# Nanobody recognition of the chaperone modulatory protein CbpM

The target is CbpM from Saezia sanguinis.

Target sequence: MNKTTVSATLISTTDPVNADDLAHLCGVQRDWVIRVVEVGILQPMQNTDISQWQFVSQDIARALEARRLEHLLNTNLDAVAMLMELSQEIRRLKSLLQTHGLPY

Starting nanobody, numbered sequentially like the target: QVQLAETGGGLVQPGGARTLSCAASESFLSKYFIGWYRQAPGKPRELVAEISPKGKALYGDSLKGRFTISRDNAANTVNLQMNNLAPEDTALYYCNAGYISGLEVDQYWGQGTQVTVSS

A model of the two together, with the target as the first chain:
């Protein structure tokens, strides 16, 4: 039985993944990937035709976060996008408070 | 930190069944999404199943109801029961744990366990 290493980062291959690969990873349809780009959850490395979109490990992590929020809350991607933006802002503010030694 | 251990892989006959188990170094059943993913040679990694902190399951489209994910609180594991296995199910199966609290987003991947369905 092999011991399993835990990482805080999705370890993708050395290659970027395309939109179809991302959809398979998340268990969703290609249209879902289009919508997460449209609502601003992801920004592909190339802003051309969807067939040319490439996603890196950070994008994969954000896509999994979005899918999980959608699943947990049984809501739509517009709401998920707002929640992710608010969560990011909370993390920023917490970091700022810690930098100044303030409680939160 | 969460440490993940996958067990239960191996060689299986077509039509057979197998249970994969994912264990964590700390109690993760109440805080984490736990998912199983698989990657066959030359194919992208795909979601097999995921269970939310509240026990809600999500399955990949390609499974046709053959797989079941469940939490075992007594053993502190998440199990993937796989039935009616076919050669196309041959893949490296990975456990993934994701934590979302609104303040932190952490994800962890196991090293994977191989399931091979003989033709």
């Amino acid at each position: 039985m092999n011991k399993t290493t835990v990482s805080a980062t999705l370890i993708s291959t050395t290659d970027p993944v395309n939109a179809d690969d991302l959809a398979h990873l998340c268990g969703v349809q290609r249209d879902w990937v289009i919508r997460v780009v449209e609502v601003g959850i992801l920004q592909p490395m190339q802003n051309t035709d969807i067939s040319q979109w490439q996603f890196v490990s950070q994008d994969i992590a954000r896509a999994l976060e979005a899918r999980r929020l959608e699943h947990l809350l049984n809501t739509n991607l517009d709401a998920v996008a707002m929640l992710m933006e608010l969560s990011q802002e909370i993390r920023r503010l917490k970091s700022l408070l810690q930098t100044h030694g303030l409680p939160y | 930190q969460v440490q993940l251990a996958e067990t239960g892989g191996g060689l299986v006959q077509p039509g057979g069944a197998r249970t994969l188990s994912c264990a964590a170094s700390e109690s993760f059943l109440s805080k984490y999404f736990i998912g199983w993913y698989r990657q066959a040679p030359g194919k992208p990694r795909e979601l097999v199943a995921e269970i939310s902190p509240k026990g809600k399951a999500l399955y990949g489209d390609s499974l046709k109801g053959r797989f079941t994910i469940s939490r075992d609180n007594a053993a502190n594991t998440v199990n993937l029961q796989m039935n009616n296995l076919a050669p196309e199910d041959t893949a490296l199966y990975y456990c993934n744990a994701g934590y979302i609290s609104g303040l932190e987003v952490d994800q962890y991947w196991g090293q994977g366990t191989q399931v091979t369905v003989s033709s």

Every structure and binding effect described here is computed rather than measured.

## 1. E50->L/L103->V

Binder E50, in CDR2, forms salt bridges with target R67 and R68, while L103, in CDR3, grazes target R91 and K94. The variant is predicted to bind far more weakly, and the starting design remains the working design. No reliable pose emerges. Leucine cannot pair with the arginines, a likely cost.

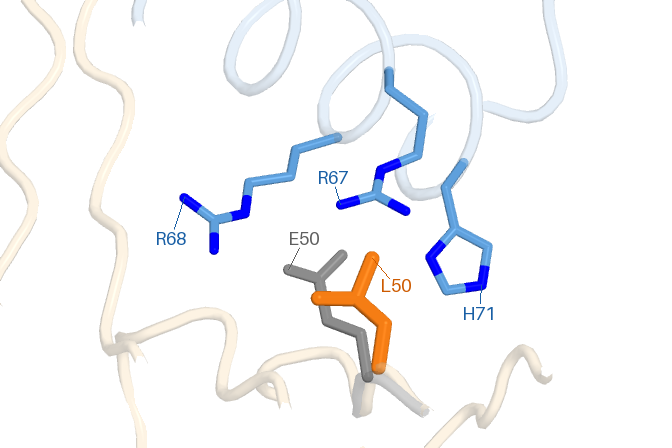
E50->L is laid onto the earlier pose by target R67, R68 and H71, with the old side chain gray, the new one orange and target residues blue. Each close-up shows one of several predicted models, with close polar atoms joined by dashes; the text follows the consensus of the predictions, so the two can differ.

## 2. G98->D/I100->W

In CDR3, G98 brushes target R68, and I100 rests against target E65, R68 and L69. The modelled interaction gets weaker, so neither change is kept. The pose is uncertain, but both replacements add bulk near R68 and may crowd it.

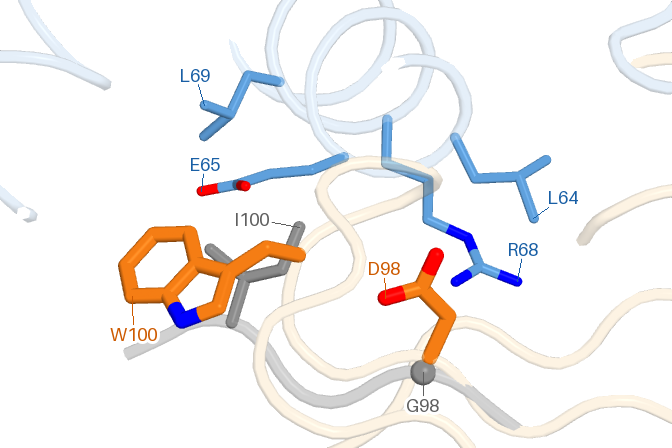
G98->D/I100->W is laid onto the earlier pose by target L64, E65, R68 and L69.

## 3. E50->L/Y108->Q

The binder again gives up its salt bridges to target R67 and R68, along with CDR3 Y108, which lies against target A8. This variant is far inferior by the score and is discarded. It has no dependable pose. Two large losses sharing E50->L suggest that the negative charge matters.

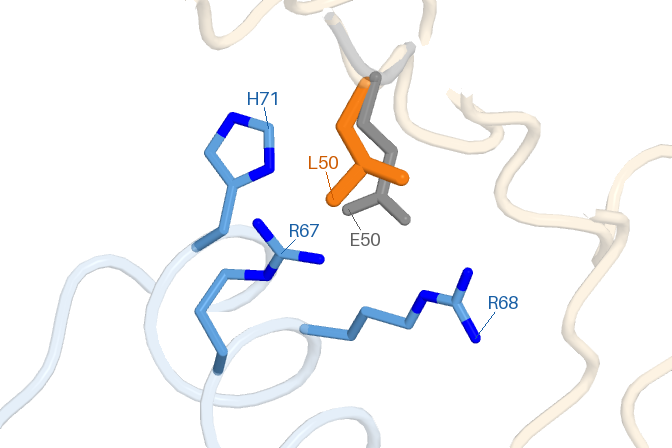
E50->L is laid onto the earlier pose by target R67, R68 and H71.

## 4. F33->H/Y108->N

F33, in CDR1, presses against target R68 and L72, and binder Y108 touches target A8. Predicted binding is worse, and the working design stands. With no clear pose, one can only infer that smaller, more polar side chains give up useful nonpolar contact.

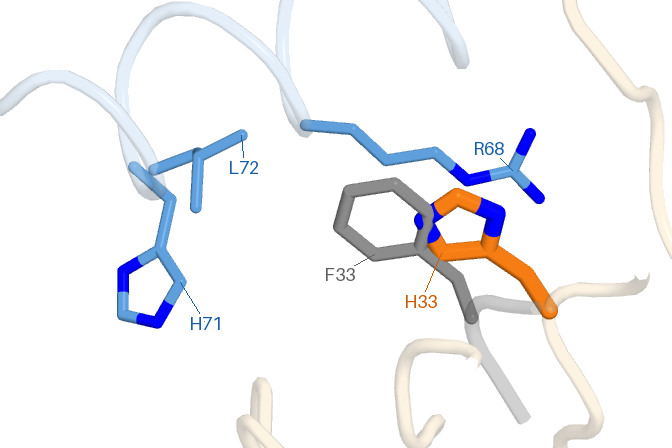
F33->H is shown with target R68, H71 and L72.

## 5. L103->F/V105->I

Binder L103 only skims target R91 and K94, while V105, also in CDR3, sits against target E65. The pair is predicted to bind more tightly and becomes the working design. F103 reaches target I90, and I105 keeps the E65 contact. Modestly larger hydrophobic side chains probably fill the space better, though their contributions cannot be separated.

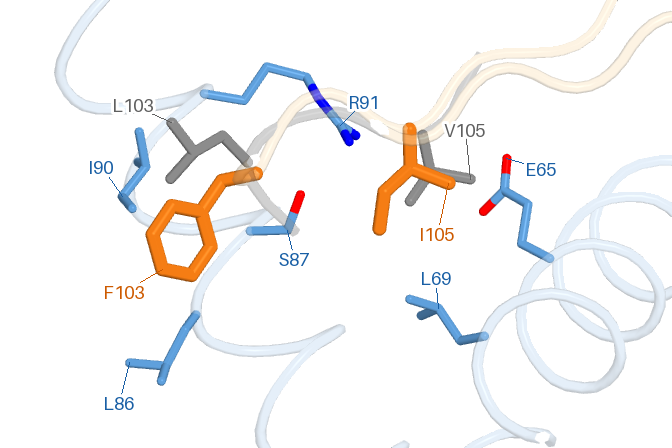
L103->F/V105->I is shown with the old binder laid onto the new pose, near target E65, S87, I90 and R91.

## 6. K56->N/G98->W

K56, in CDR2, leans on target H71, and binder G98 lies at the edge of target R68. The modelled interaction gets much weaker, and both changes are dropped. No trustworthy pose is found. Tryptophan may not fit where glycine had no side chain to accommodate.

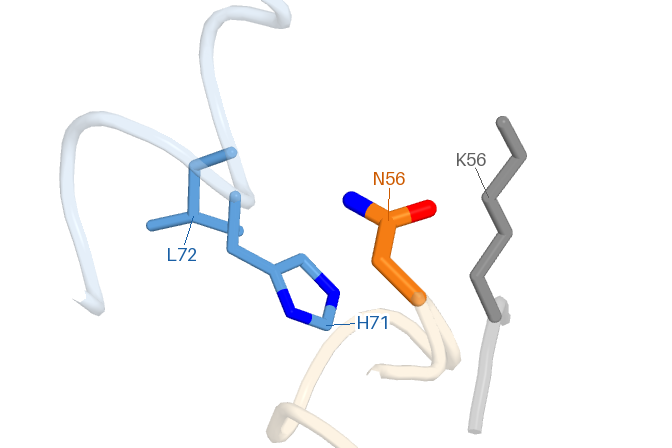
K56->N is shown with target H71 and L72.

## 7. G98->W/Q107->T

The same glycine beside target R68 changes together with CDR3 Q107, which hydrogen-bonds to the backbone of target A61. The combination is expected to hurt greatly and is rejected. Its pose is unresolved, but the recurring tryptophan makes crowding a plausible cause.

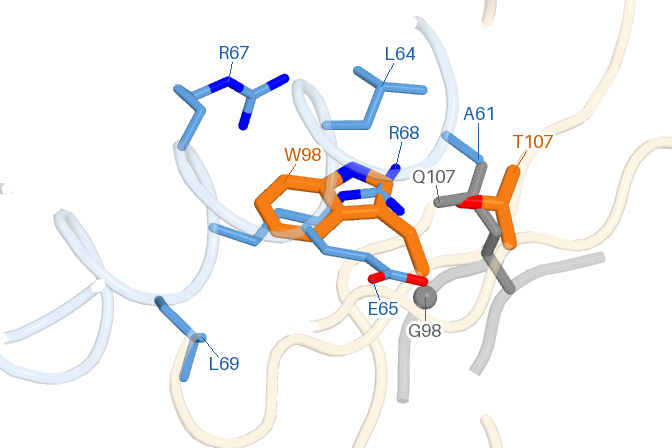
G98->W/Q107->T is laid onto the earlier pose by target A61, L64, E65 and R68.

## 8. G98->W/D106->E

Here the partner of G98 is CDR3 D106, which has no lasting contact with the target. Predicted binding is far worse, leaving the working design in place. Again there is no reliable pose. Since D106->E is conservative, the evidence points to position 98 needing glycine's small size or backbone flexibility.

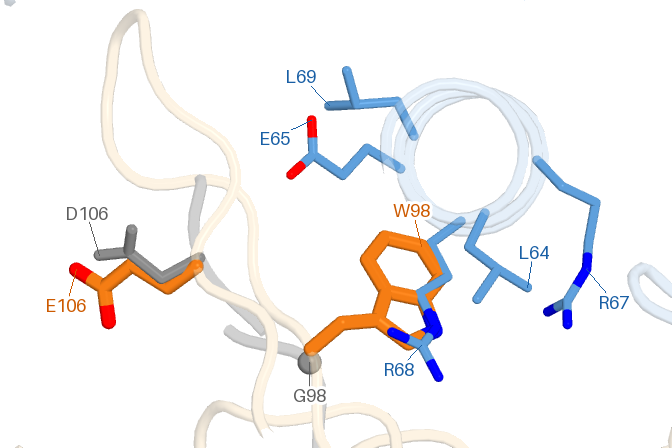
G98->W/D106->E is laid onto the earlier pose by target L64, E65, R67 and R68.

## 9. F33->L/F103->L

Two binder rings are replaced: F33, against target R68 and L72, and F103, against target I90. The variant is inferior by the score and is set aside. In a shifted pose, L33 adds target H71, and L103 touches target L83, L86, S87 and I90. Framework Y37 and P44, however, lose target L25 and D21, respectively. The rings may seat the binder better, even though the leucines touch more neighbours.

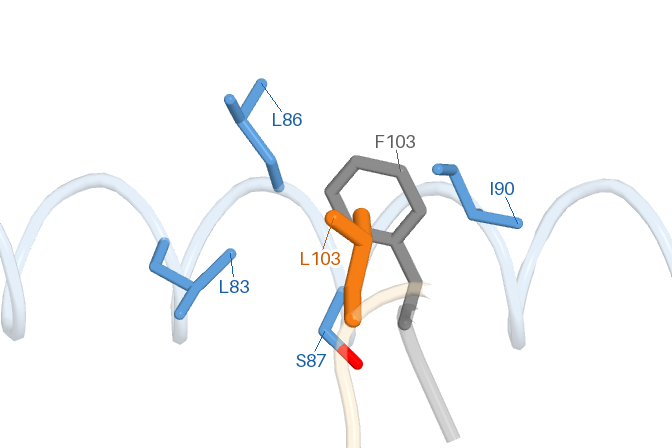
F103->L is shown with target L83, L86, S87 and I90.

## 10. F33->E/L58->W

Binder F33 covers target R68 and L72, while L58, in CDR2, rests on target R67. The variant is predicted to bind much more weakly and is not kept. The pose moves, with E33 retaining only R68 and W58 lying on target H71 and L72 instead of R67. A carboxylate is probably a poor substitute for a ring beside leucine, and the bulky tryptophan may contribute to the displacement.

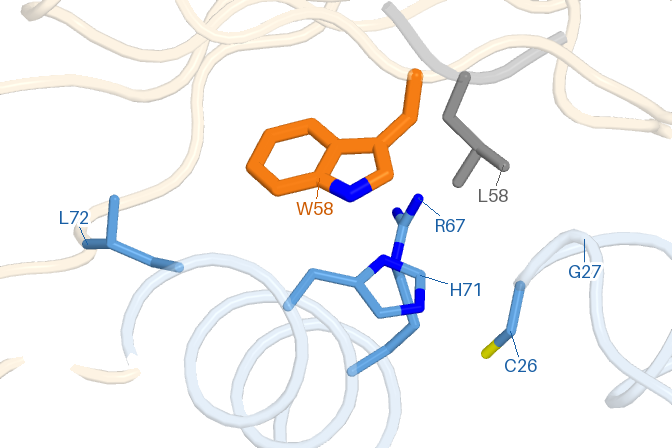
L58->W is shown with target R67, H71 and L72.

## 11. F33->H/I105->L

The changes affect binder F33, on target R68 and L72, and binder I105, on target E65. The modelled interaction weakens, so the working design holds. As the pose shifts, H33 keeps R68 but loses L72, and L105 touches target R62 as well as E65. The lost hydrophobic contact may outweigh that gain.

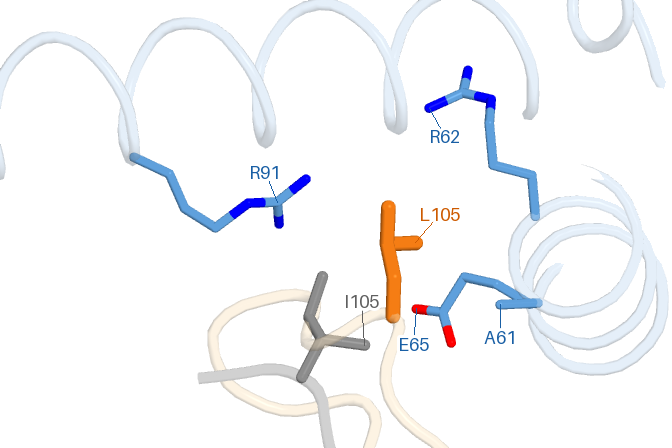
I105->L is shown with the old binder laid onto the new pose, near target R62, E65 and R91.

## 12. K56->F/I105->W

Aromatic residues replace binder K56, next to target H71, and binder I105, next to target E65. By the score this variant is far inferior, and it is discarded. No convincing pose forms. Either ring could be too bulky for its site.

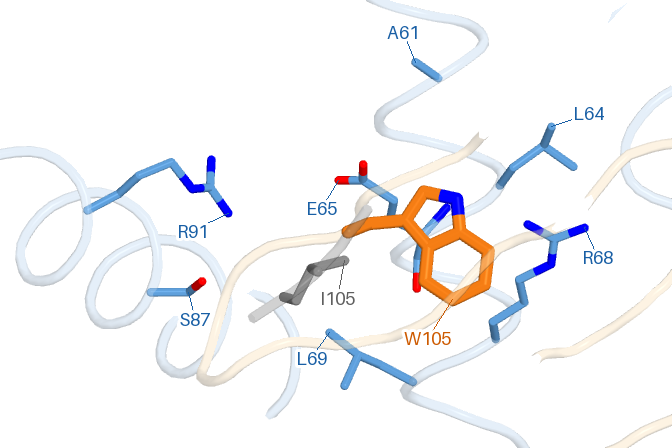
I105->W is laid onto the earlier pose by target E65, R68, L69 and R91.

## 13. F103->D/Q107->L

Binder F103 contacts target I90, and Q107 hydrogen-bonds to the backbone of target A61. Together the changes are expected to hurt, and neither is retained. The binder adopts a different pose, with D103 just grazing target L64 and L107 resting on A61. Aspartate is ill suited to the hydrophobic I90 site, which may explain the rearrangement.

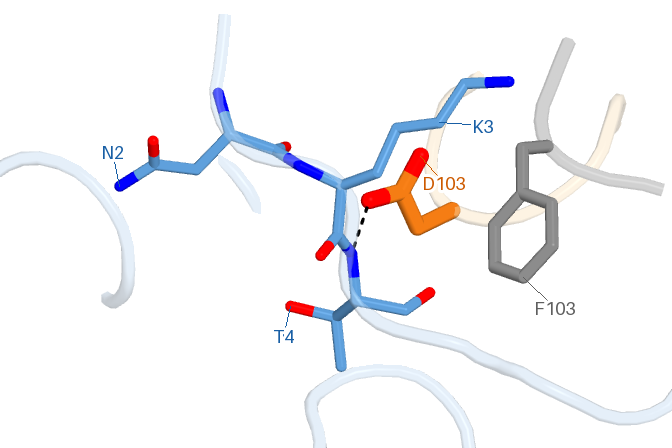
F103->D is shown with the old binder laid onto the new pose, with target N2, K3 and T4.

## 14. F33->L/L58->F

Binder F33 lies on target R68 and L72, and L58 on target R67. The variant is predicted to bind worse, so the working design stays. In a shifted pose, L33 adds target H71, and F58 trades R67 for H71. As in variant 9, binder Y37 and P44 lose target L25 and D21, suggesting that the shared F33->L unsettles the framework contacts.

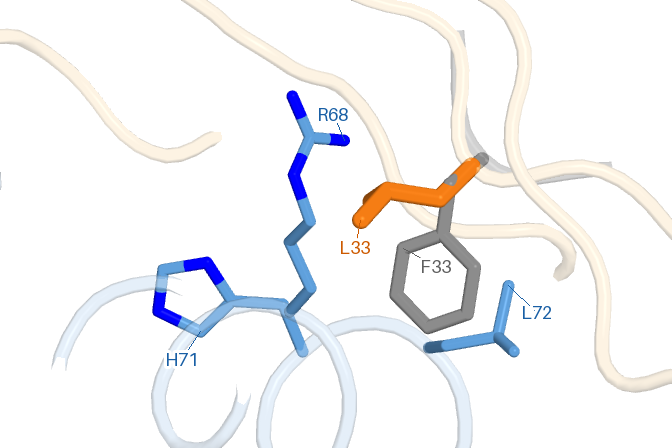
F33->L is shown with the old binder laid onto the new pose, near target R68, H71 and L72.

## 15. S52->N/K56->N

In CDR2, S52 makes no persistent target contact, while K56 leans on target H71. The modelled interaction gets stronger, and this becomes the working design. N52 lies against H71 and hydrogen-bonds to it, while N56 only brushes it. Framework L47 also gains a backbone hydrogen bond with target L25. The amide at 52 probably suits the histidine better than the lysine did. K56->N is tolerated here, which casts further suspicion on G98->W in variant 6.

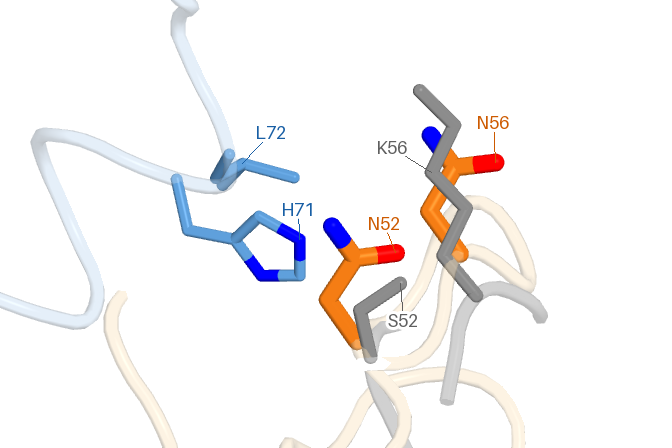
S52->N/K56->N is shown with target H71 and L72.

## 16. G102->Q/Q107->T

In CDR3, G102 skims target S87, and Q107 holds its hydrogen bond to the backbone of target A61. The variant is superior by the score and takes over as the working design. Q102 reaches target I90, while T107 gives up the bond and lightly touches target T9 and R68. Binder I100 gains contact with R68, and the backbone of binder S101 hydrogen-bonds to target R91, although the L47 bond to target L25 disappears. A better-seated CDR3 plausibly outweighs the losses, but neither change is tested alone.

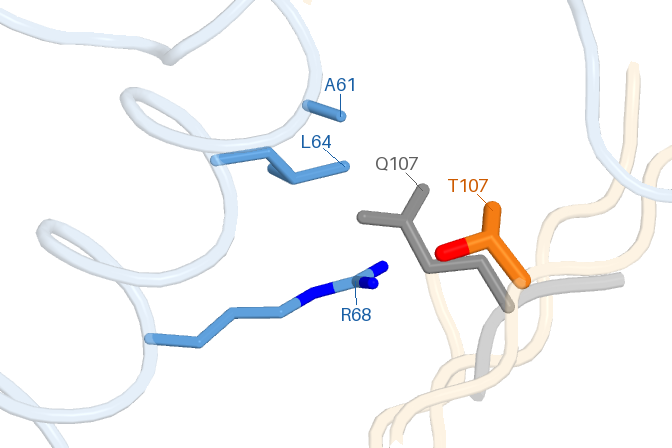
Q107->T is shown with target A61, L64 and R68.

## 17. F33->E/I105->K

Charges replace binder F33, on target R68 and L72, and binder I105, on target E65 and R91. Predicted binding is far weaker, and the pair is rejected. E33 loses L72, and binder Q102 loses target I90. K105 forms a salt bridge with E65 but sits close to the positive target R62 and R91. Repulsion and lost packing probably cost more than the bridge provides.

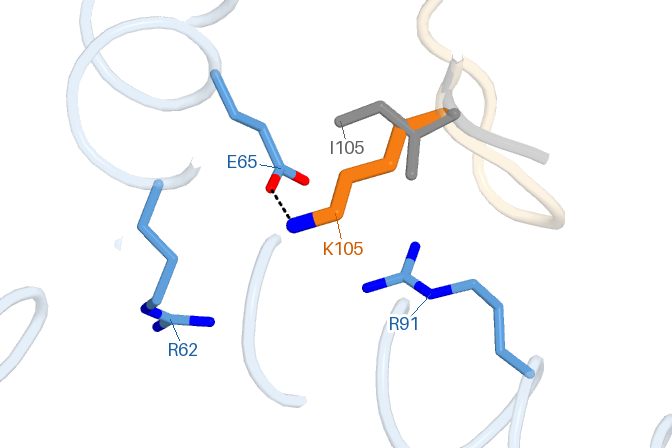
I105->K is shown with target R62, E65 and R91.

## What the predictions favor

The best design is variant 16, carrying S52->N/K56->N/G102->Q/L103->F/V105->I/Q107->T. It has a confidently modelled interface and is predicted to bind far better than the start.

Final sequence: QVQLAETGGGLVQPGGARTLSCAASESFLSKYFIGWYRQAPGKPRELVAEINPKGNALYGDSLKGRFTISRDNAANTVNLQMNNLAPEDTALYYCNAGYISQFEIDTYWGQGTQVTVSS

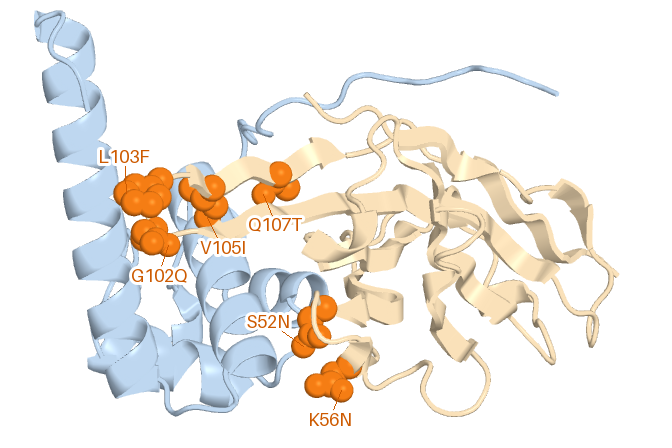
The final complex shows the target in pale blue, the binder in pale orange and the changed side chains as orange spheres.

Because changes came in pairs, preferences at single positions are inferences. Around target R67 and R68, the predictions favor an acid at binder position 50, with hydrogen bonds from binder Y37 and N96. Target R68 and L72 suit phenylalanine at binder position 33, and target H71 suits a neutral hydrogen-bonding amide at 52.

In CDR3, the favored pattern is glycine at 98, isoleucines at 100 and 105 against target E65 and its neighbours, and Q102 and F103 against target I90. The hydrogen bond from binder position 107 appears dispensable. Framework positions 37 and 44 to 47 support the interface along target D21 and H24 to G27.

The predictions argue against removing the binder's charge at 50, replacing the ring at 33, enlarging 58, 98 or 100, putting tryptophan at 105, or introducing charge at 103 or 105.